Interviewer: The target is riboflavin synthase, or possibly one domain of it: MFNGLIREIAKVQSYQNNTLSLKAKYCPNLGDSIAVNGACLSVTKLYEGGFEVELSRESRTHIVIENLKDKVHIEPALRYGDRIDGHLMQGHIDFIGTLEKIQKDENGVDFYISLPKEAMKFMAEKGSIGVDGVSLTINEILKNGIRLTIIPITFKETLFKDYQVGRKINIESDLLARYIYAQLQGKNKGLSWEEVERISYLY

The starting binder is an antibody Fv: VH: QVQLQESGPGLVKPSETLSLTCAVSGYSNGILYLFGWIRQPPGKGLEWIGSIFIIGIPFYNPSLKSRVTISVDTSKNQFSLKLSSVTAADTAVYYCAGLDQLTTENENWGQGTLVTVSS VL: QSVLTQPPSVSAAPGQKVTISCSGSSSDLRYGHFSWYQQLPGTAPKRLIYDNSKRPSGIPDRFSGSKSGTSATLGITGLQTGDEADYYCGTSDDKMHLVFGGGTKLEIK

Structure prediction before any mutation:
């Protein structure tokens, strides 16, 4: 589980044979779960000042491989006592979006992201979404995409400041948050927590 | 002010399932996001049993994982513990706890309930 | 499988200072948030320190905490007879698992 708050921007040393080698200040242990651009990957090797993660066949089919160069977002799995400043994220990328437009103003930066048709049913205004591992709020639903407003501190402290139009983006939809929100409003849905958990693993 | 209250049978027979519920009441500045069960055998230390996020994703002590299930029922503001195949070694005071999502300062504990495993 | 080791007991006189150590056995605890709990006889644990060194509201500043690597220390100054209790450290490993120390009995003599 992850919070969608980037711990560090790590430098990519190499990507070869489905293995991503990273230079980072964070020192994991073997077998740790780390979200890389929002994709949950396992640490397989340790170096001084860095580590390796291995991409499974499943991960390789769902994430933007071309972004595994230069720099990536990393977030270690949550520990007890970590704040939940974003929303709960699984690190399971379910869609790839495309950055279509960037609009800057004095109060923030708007990203316009196009999405596959099948993704739109999971999008809601004021809902949460994972964008390359960053928890963001959806500001507007568009015909074939969404608009996000990125506040200045988030823009400065993430790779978003370096993004250009045309970038492919790892997207994790927030299906669980919509179900939890509806239940917390006092509606009696008849879903068990086992049913909610099963839904969280479906595409 | 948020309050947590354990409830359930105080006596359980060996080999049966220990079943407890934690009721959450009052109000908080945030939403309790993570819930836990901790136990303390008489005269001994604290042992973490497991935790669960409000969205239903649990974490269990590896030594107990094969026997423990933790669940959340948000419609009743409750979460539960089931521990199967109990023995005398499972006799303890059982505490529930919850953590506020906005600040980790607010860790709320129940008063605890003694569960005795005896025939 | 991480372990936190505490001394079984410490003793001191009223008004004195005491420290209680908590030693972690594994690098899995490197980034854990350490907490300290006071348990008075017959009561639930009360958290004195969170996030290694922070005090919840209402905890006097004579209680202090620190972390070094996978180990932590609780400091108590100006000891009072009401401080006689069991004290536990706790932290999380890198898999969301909580680990408690075995506890330290503080005797005020």
């Amino acid at each position: 589980m992850f919070n969608g708050l980037i711990r560090e921007i790590a430098k990519v040393q190499s990507y070869q044979n489905n293995t991503l080698s990273l230079k980072a200040k964070y020192c994991p242990n073997l077998g740790d779960s780390i979200a890389v651009n929002g994709a949950c990957l396992s640490v397989t090797k340790l170096y001084e000042g860095g580590f390796e993660v291995e991409l499974s066949r499943e991960s390789r089919t769902h994430i933007v491989i071309e972004n595994l160069k230069d720099k990536v977002h990393i977030e270690p799995a949550l520990r007890y006592g970590d704040r939940i400043d974003g929303h709960l994220m699984q690190g399971h990328i379910d869609f790839i979006g495309t950055l279509e437009k960037i609009q800057k103003d004095e109060n923030g930066v708007d990203f316009y992201i196009s999405l596959p048709k099948e993704a739109m049913k999971f999008m809601a205004e004021k809902g949460s979404i994972g964008v390359d591992g960053v928890s963001l709020t959806i500001n507007e639903i568009l015909k074939n995409g969404i608009r996000l407003t990125i506040i200045p501190i988030t823009f400065k402290e993430t790779l978003f400041k370096d993004y250009q139009v045309g970038r492919k983006i790892n997207i994790e939809s927030d299906l669980l948050a919509r179900y939890i929100y509806a239940q917390l409003q006092g509606k009696n849905k008849g879903l068990s927590w086992e049913e909610v958990e099963r839904i969280s693993y479906l595409y | 002010q948020v309050q947590l209250q354990e409830s359930g049978p105080g006596l359980v027979k060996p080999s049966e399932t220990l079943s407890l519920t934690c009721a959450v009441s009052g109000y908080s500045n945030g939403i309790l996001y993570l819930f836990g069960w901790i136990r303390q055998p008489p005269g001994k230390g604290l042992e973490w049993i497991g935790s669960i996020f409000i969205i239903g994703i649990p974490f269990y002590n590896p030594s107990l994982k094969s026997r423990v299930t933790i669940s959340v029922d948000t419609s009743k503001n409750q979460f539960s513990l089931k521990l199967s195949s109990v023995t005398a070694a499972d006799t303890a005071v059982y505490y529930c706890a919850g953590l506020d999502q906005l600040t980790t300062e607010n860790e709320n504990w129940g008063q605890g309930t003694l569960v005795t495993v005896s025939s | 499988q991480s372990v936190l080791t505490q001394p079984p007991s410490v003793s001191a006189a009223p008004g004195q200072k005491v420290t209680i150590s908590c030693s972690g056995s594994s690098s899995d605890l490197r980034y854990g948030h350490f907490s300290w709990y006071q348990q008075l006889p017959g009561t639930a644990p009360k958290r004195l320190i969170y996030d290694n060194s922070k005090r919840p509201s209402g905890i006097p500043d004579r209680f202090s905490g620190s972390k070094s690597g996978t180990s932590a220390t609780l400091g108590i100054t100006g000891l009072q007879t009401g401080d006689e209790a069991d004290y536990y450290c706790g932290t999380s490993d890198d898999k969301m698992h909580l680990v408690f120390g075995g506890g330290t009995k503080l005797e005020i003599k």

How does it sit?

Designer: Every structure and binding effect here is computed, not measured. H: and L: mark the antibody's heavy and light chains, numbered sequentially along each; unprefixed residues are the target's. Both chains surround the loop carrying Y80, whose ring meets H:L34, H:L99, L:M96 and L:L98. CDR-L1 lies along Y26, C27 and N29, while CDR-H2 covers M1 and L88. This design is our reference until a variant beats it.

Interviewer: Take L to W at position H:34, with I to L at position H:57.

Designer: That is a large predicted loss. The originals touch Y80 and M1 respectively, but the variant has no reliable placement, so its contacts cannot explain why.

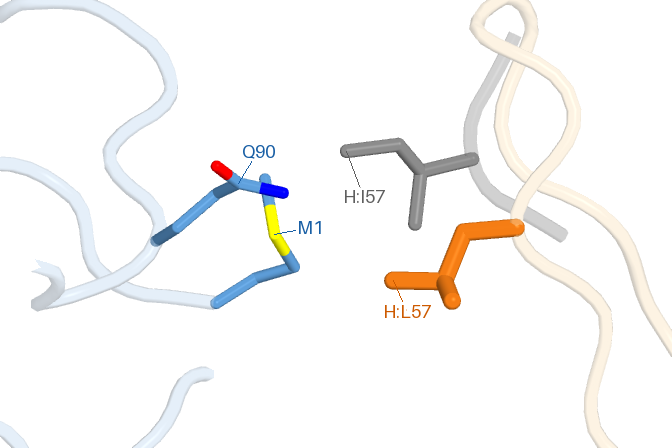
I to L at position H:57 near M1 and Q90, with old side chains gray, new ones orange and target residues blue. Throughout, dashed lines are the polar contacts of just the one model drawn; a bond that most other predictions lack is treated as absent in the text.

Interviewer: What about S to L at position L:27 and M to F at position L:96?

Designer: Predicted affinity is much lower. Serine hydrogen-bonds to N29, whereas leucine only grazes it. Phenylalanine adds L78 to methionine's contacts with R79 and Y80, but H:L102 loses its backbone bond to R83. The missing bonds may outweigh the added packing.

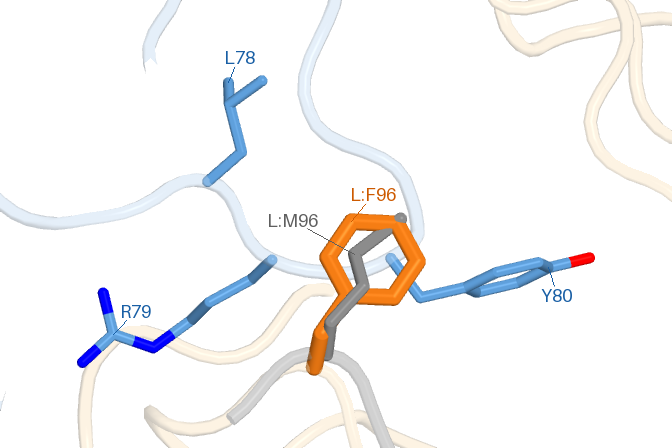
M to F at position L:96, with L78, R79 and Y80.

Interviewer: And L to N at position H:32, with D to Q at position L:28?

Designer: It outperforms in silico and becomes the reference. Asparagine settles against I84, where leucine had no stable contact, while glutamine gives up aspartate's hydrogen bond to N29. The new contact may help, though neither swap is isolated.

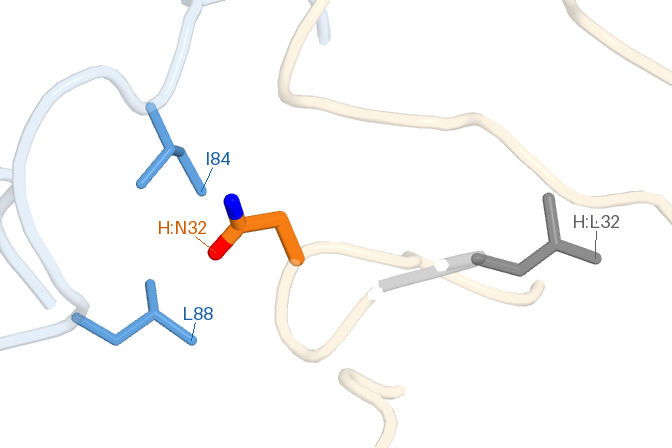
L to N at position H:32 near I84 and L88, with the old binder laid onto the new pose.

Interviewer: In CDR-H3, L to P at position H:99 and Q to L at position H:101?

Designer: The pair comes out far behind in the prediction. Proline abandons Y80. The new leucine reaches that ring, but glutamine's packing and backbone bond with I84 disappear. Proline's constrained backbone may reshape the loop.

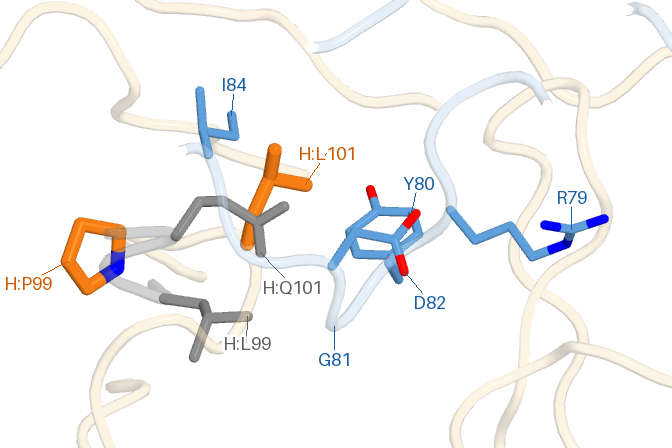
L to P at position H:99 and Q to L at position H:101, with R79 through D82 and I84.

Interviewer: G to D at position H:30, with L to W at position H:34?

Designer: Predicted affinity is lower. Neither residue at H:30 engages the target, and tryptophan touches Y80 as leucine does, while L:R30 loses its packing against C27. Both tryptophan variants trail, suggesting unwelcome bulk, although each carries another swap.

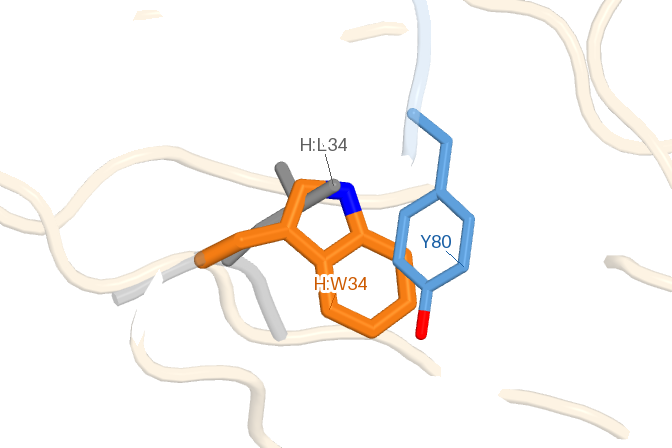
L to W at position H:34, beside Y80.

Interviewer: T to G at position H:104, with M to F at position L:96?

Designer: This underperforms in silico. Glycine loses threonine's contacts with G81 and R83, plausibly a cost of having no side chain. Phenylalanine reaches only what methionine already does in this reference: L78, R79 and Y80.

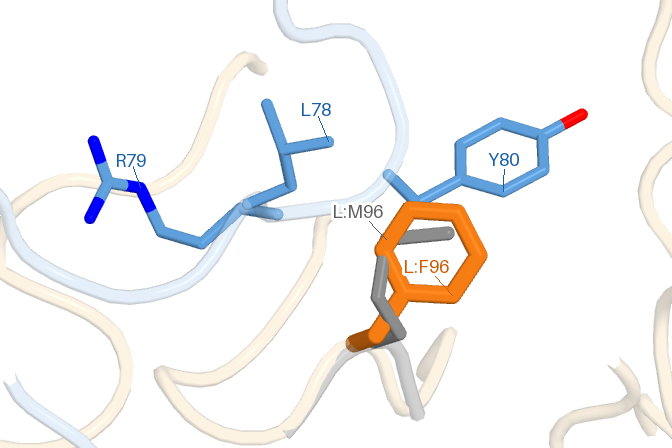
M to F at position L:96, against L78, R79 and Y80.

Interviewer: Suppose I to F at position H:31 and Y to F at position L:31.

Designer: The predicted loss is large. H:31 trades L202 for the helical L176. Without its hydroxyl, L:31 keeps Y26 and R79 but loses R7 and C27, including the hydrogen bond to C27's backbone. That bond may help anchor CDR-L1, since L:S27 also loses its backbone bond to N29.

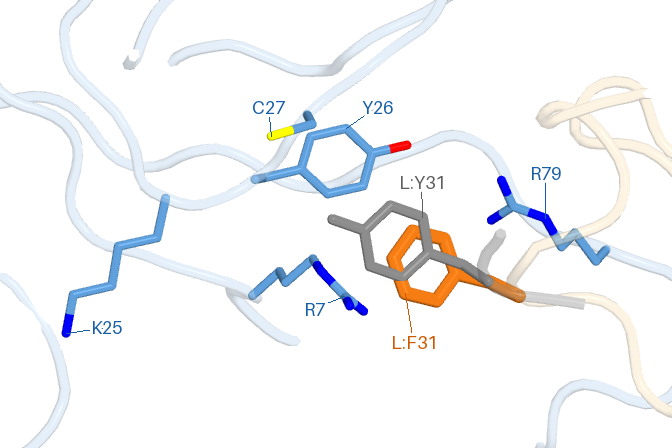
Y to F at position L:31, with R7, K25, Y26, C27 and R79.

Interviewer: How about F to Y at position H:53 and H to P at position L:33?

Designer: A predicted gain, and both swaps are carried forward. Tyrosine keeps L88 but leaves I84; proline keeps G81 but drops histidine's bond to D82. Elsewhere, H:I31 reaches L176 and H:I55 moves from L88 to L175. Greasy contact with that helix might compensate, or proline might stiffen its loop.

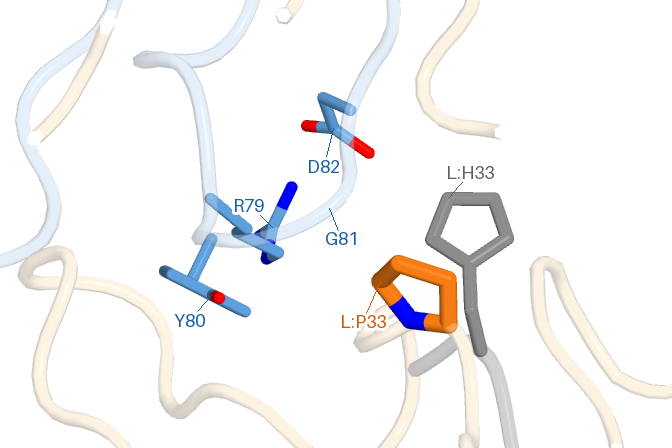
H to P at position L:33, with R79 through D82.

Interviewer: L to G at position H:99, with S to Y at position L:92?

Designer: It underperforms badly in silico, with no trustworthy pose. In the reference both positions touch Y80, and serine bonds to its backbone. Removing one side chain while enlarging the other could spoil that fit.

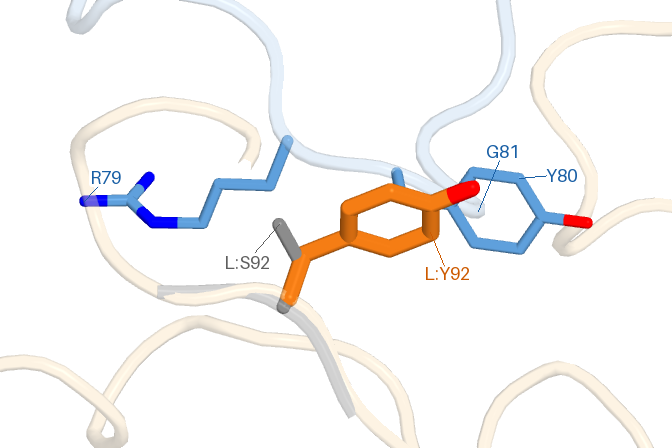
S to Y at position L:92 near R79, Y80 and G81, with the variant laid onto the earlier design's pose.

Interviewer: And L to G at position H:99 with L to N at position L:98?

Designer: Predicted affinity falls sharply. Glycine scarcely reaches Y80; asparagine still touches it, but offers a polar amide in place of hydrocarbon. Hydrogen bonds to D82 and N29 also vanish. Every variant replacing H:L99 falls far behind, suggesting that this leucine supports Y80, though it never changes alone.

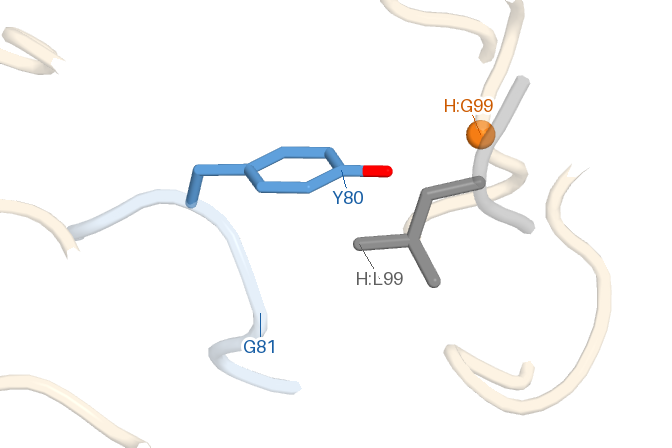
L to G at position H:99, with Y80 and G81.

Interviewer: In CDR-H2, I to P at position H:52 and G to K at position H:56?

Designer: That lands well behind in the prediction. Neither original holds the target, nor does proline. Lysine forms a salt bridge with E195, but the pose shifts, shedding contacts with L176, I84 and D82. The new charge pair apparently cannot repay the rearrangement.

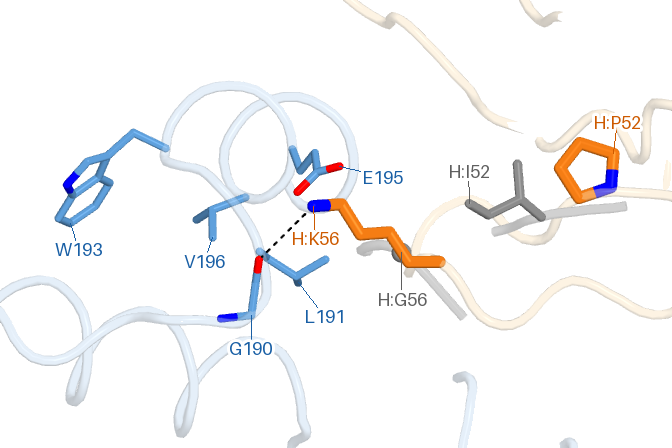
I to P at position H:52 and G to K at position H:56, with G190, L191, W193, E195 and V196.

Interviewer: I to V at position H:57, with Y to E at position L:31?

Designer: The result is a predicted loss. The shorter valine only brushes M1 and Q90, which isoleucine rests against. Glutamate pairs with R7 but forfeits the bond to C27's backbone, and L:D94 loses its salt bridge with R79. Those losses may outweigh the several new polar contacts.

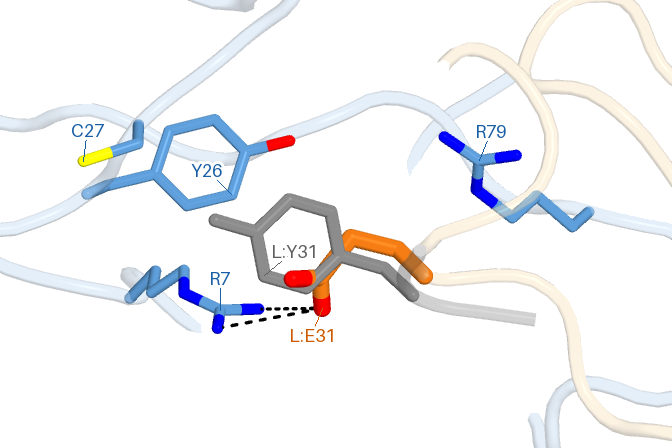
Y to E at position L:31, with R7, Y26, C27 and R79.

Interviewer: R to S at position L:30, with M to K at position L:96?

Designer: Predicted affinity is far lower, and the binder's placement is uncertain. Arginine had bonded to C27's backbone, and methionine lay against L78, R79 and Y80. Serine may be too short, and lysine's positive charge may sit poorly near R79.

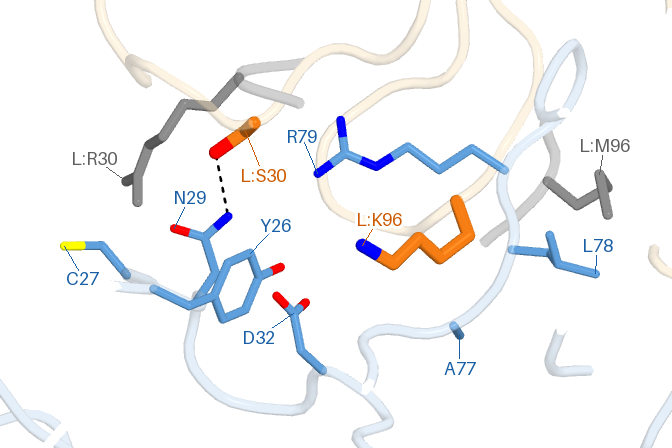
R to S at position L:30 and M to K at position L:96, with Y26, C27, N29, D32 and A77 through R79.

Interviewer: G to Y at position H:56 and L to E at position L:98?

Designer: It comes out behind in the prediction. Tyrosine finds V196, where glycine made no lasting contact. Glutamate still touches Y80, but burying a carboxylate there is probably costly, which would fit the earlier asparagine variant.

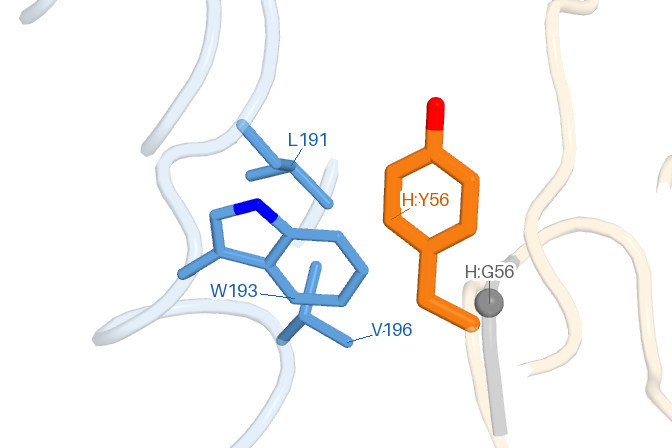
G to Y at position H:56, with L191, W193 and V196.

Interviewer: L to T at position H:102, with T to V at position H:104?

Designer: This comes out ahead in the prediction and becomes the reference. H:102 still only skims R83 and I84, and H:104 still leans on R83, so the contacts don't explain it. Valine might suit the hydrocarbon stretch of that arginine.

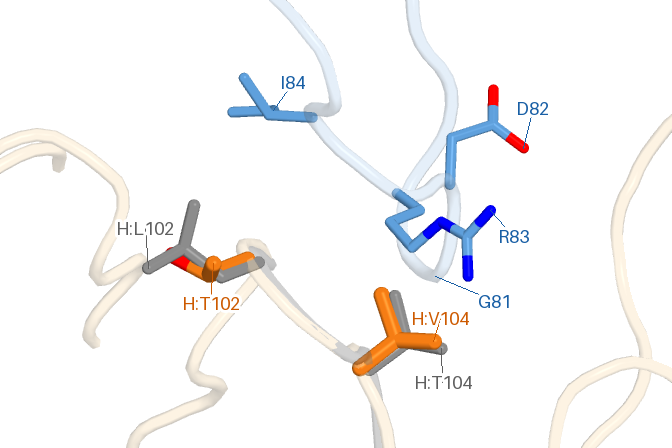
L to T at position H:102 and T to V at position H:104, with G81 through I84.

Interviewer: Y to N at position L:31, with D to F at position L:93?

Designer: Predicted affinity is about the same, so the reference stays. Asparagine gives up packing against C27 and R79, yet keeps the bond to C27's backbone and adds one to Y26. L:93 hardly reaches R79 either way. At L:31, donating that bond may matter more than having a ring.

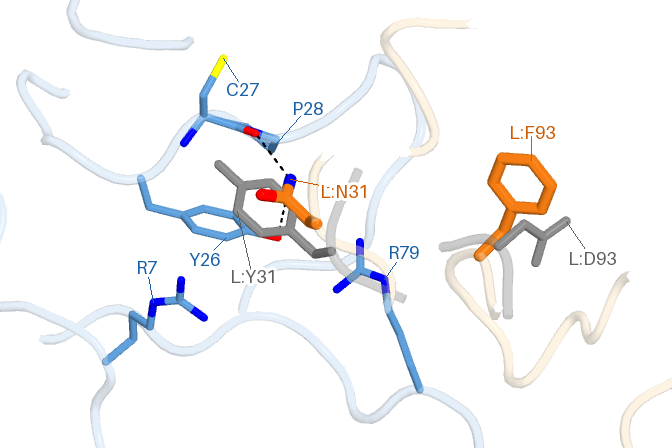
Y to N at position L:31 and D to F at position L:93, with R7, Y26, C27, P28 and R79.

Interviewer: Which design is best overall?

Designer: The one carrying H:N32, H:Y53, H:T102, H:V104, L:Q28 and L:P33. It far outperforms the start in silico, with a confidently modelled interface: VH: QVQLQESGPGLVKPSETLSLTCAVSGYSNGINYLFGWIRQPPGKGLEWIGSIYIIGIPFYNPSLKSRVTISVDTSKNQFSLKLSSVTAADTAVYYCAGLDQTTVENENWGQGTLVTVSS VL: QSVLTQPPSVSAAPGQKVTISCSGSSSQLRYGPFSWYQQLPGTAPKRLIYDNSKRPSGIPDRFSGSKSGTSATLGITGLQTGDEADYYCGTSDDKMHLVFGGGTKLEIK

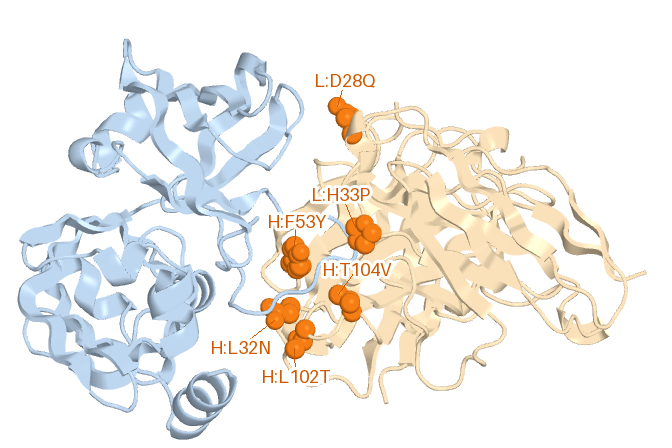
The final complex, target pale blue and binder pale orange, with side chains differing from the start as orange spheres.

Interviewer: What does this target want from a binder?

Designer: With the caution that every swap came paired, the predictions favor a snug, mostly aliphatic cradle for Y80: leucines at H:34, H:99 and L:98, and methionine at L:96, with small L:S92 bonding to Y80's backbone. They favor hydrogen-bond donors at L:30 and L:31 for C27's backbone, serine at L:27 for N29, and glutamine at H:101 along D82 and I84. Around these, H:N32 meets I84, H:Y53 meets L88, H:V104 meets R83, and isoleucines cover M1, L175 and L176.

They disfavor hollowing out the Y80 cradle, crowding it with rings, or lining it with polar or charged groups, and they discourage trading established contacts for a new salt bridge at the edge.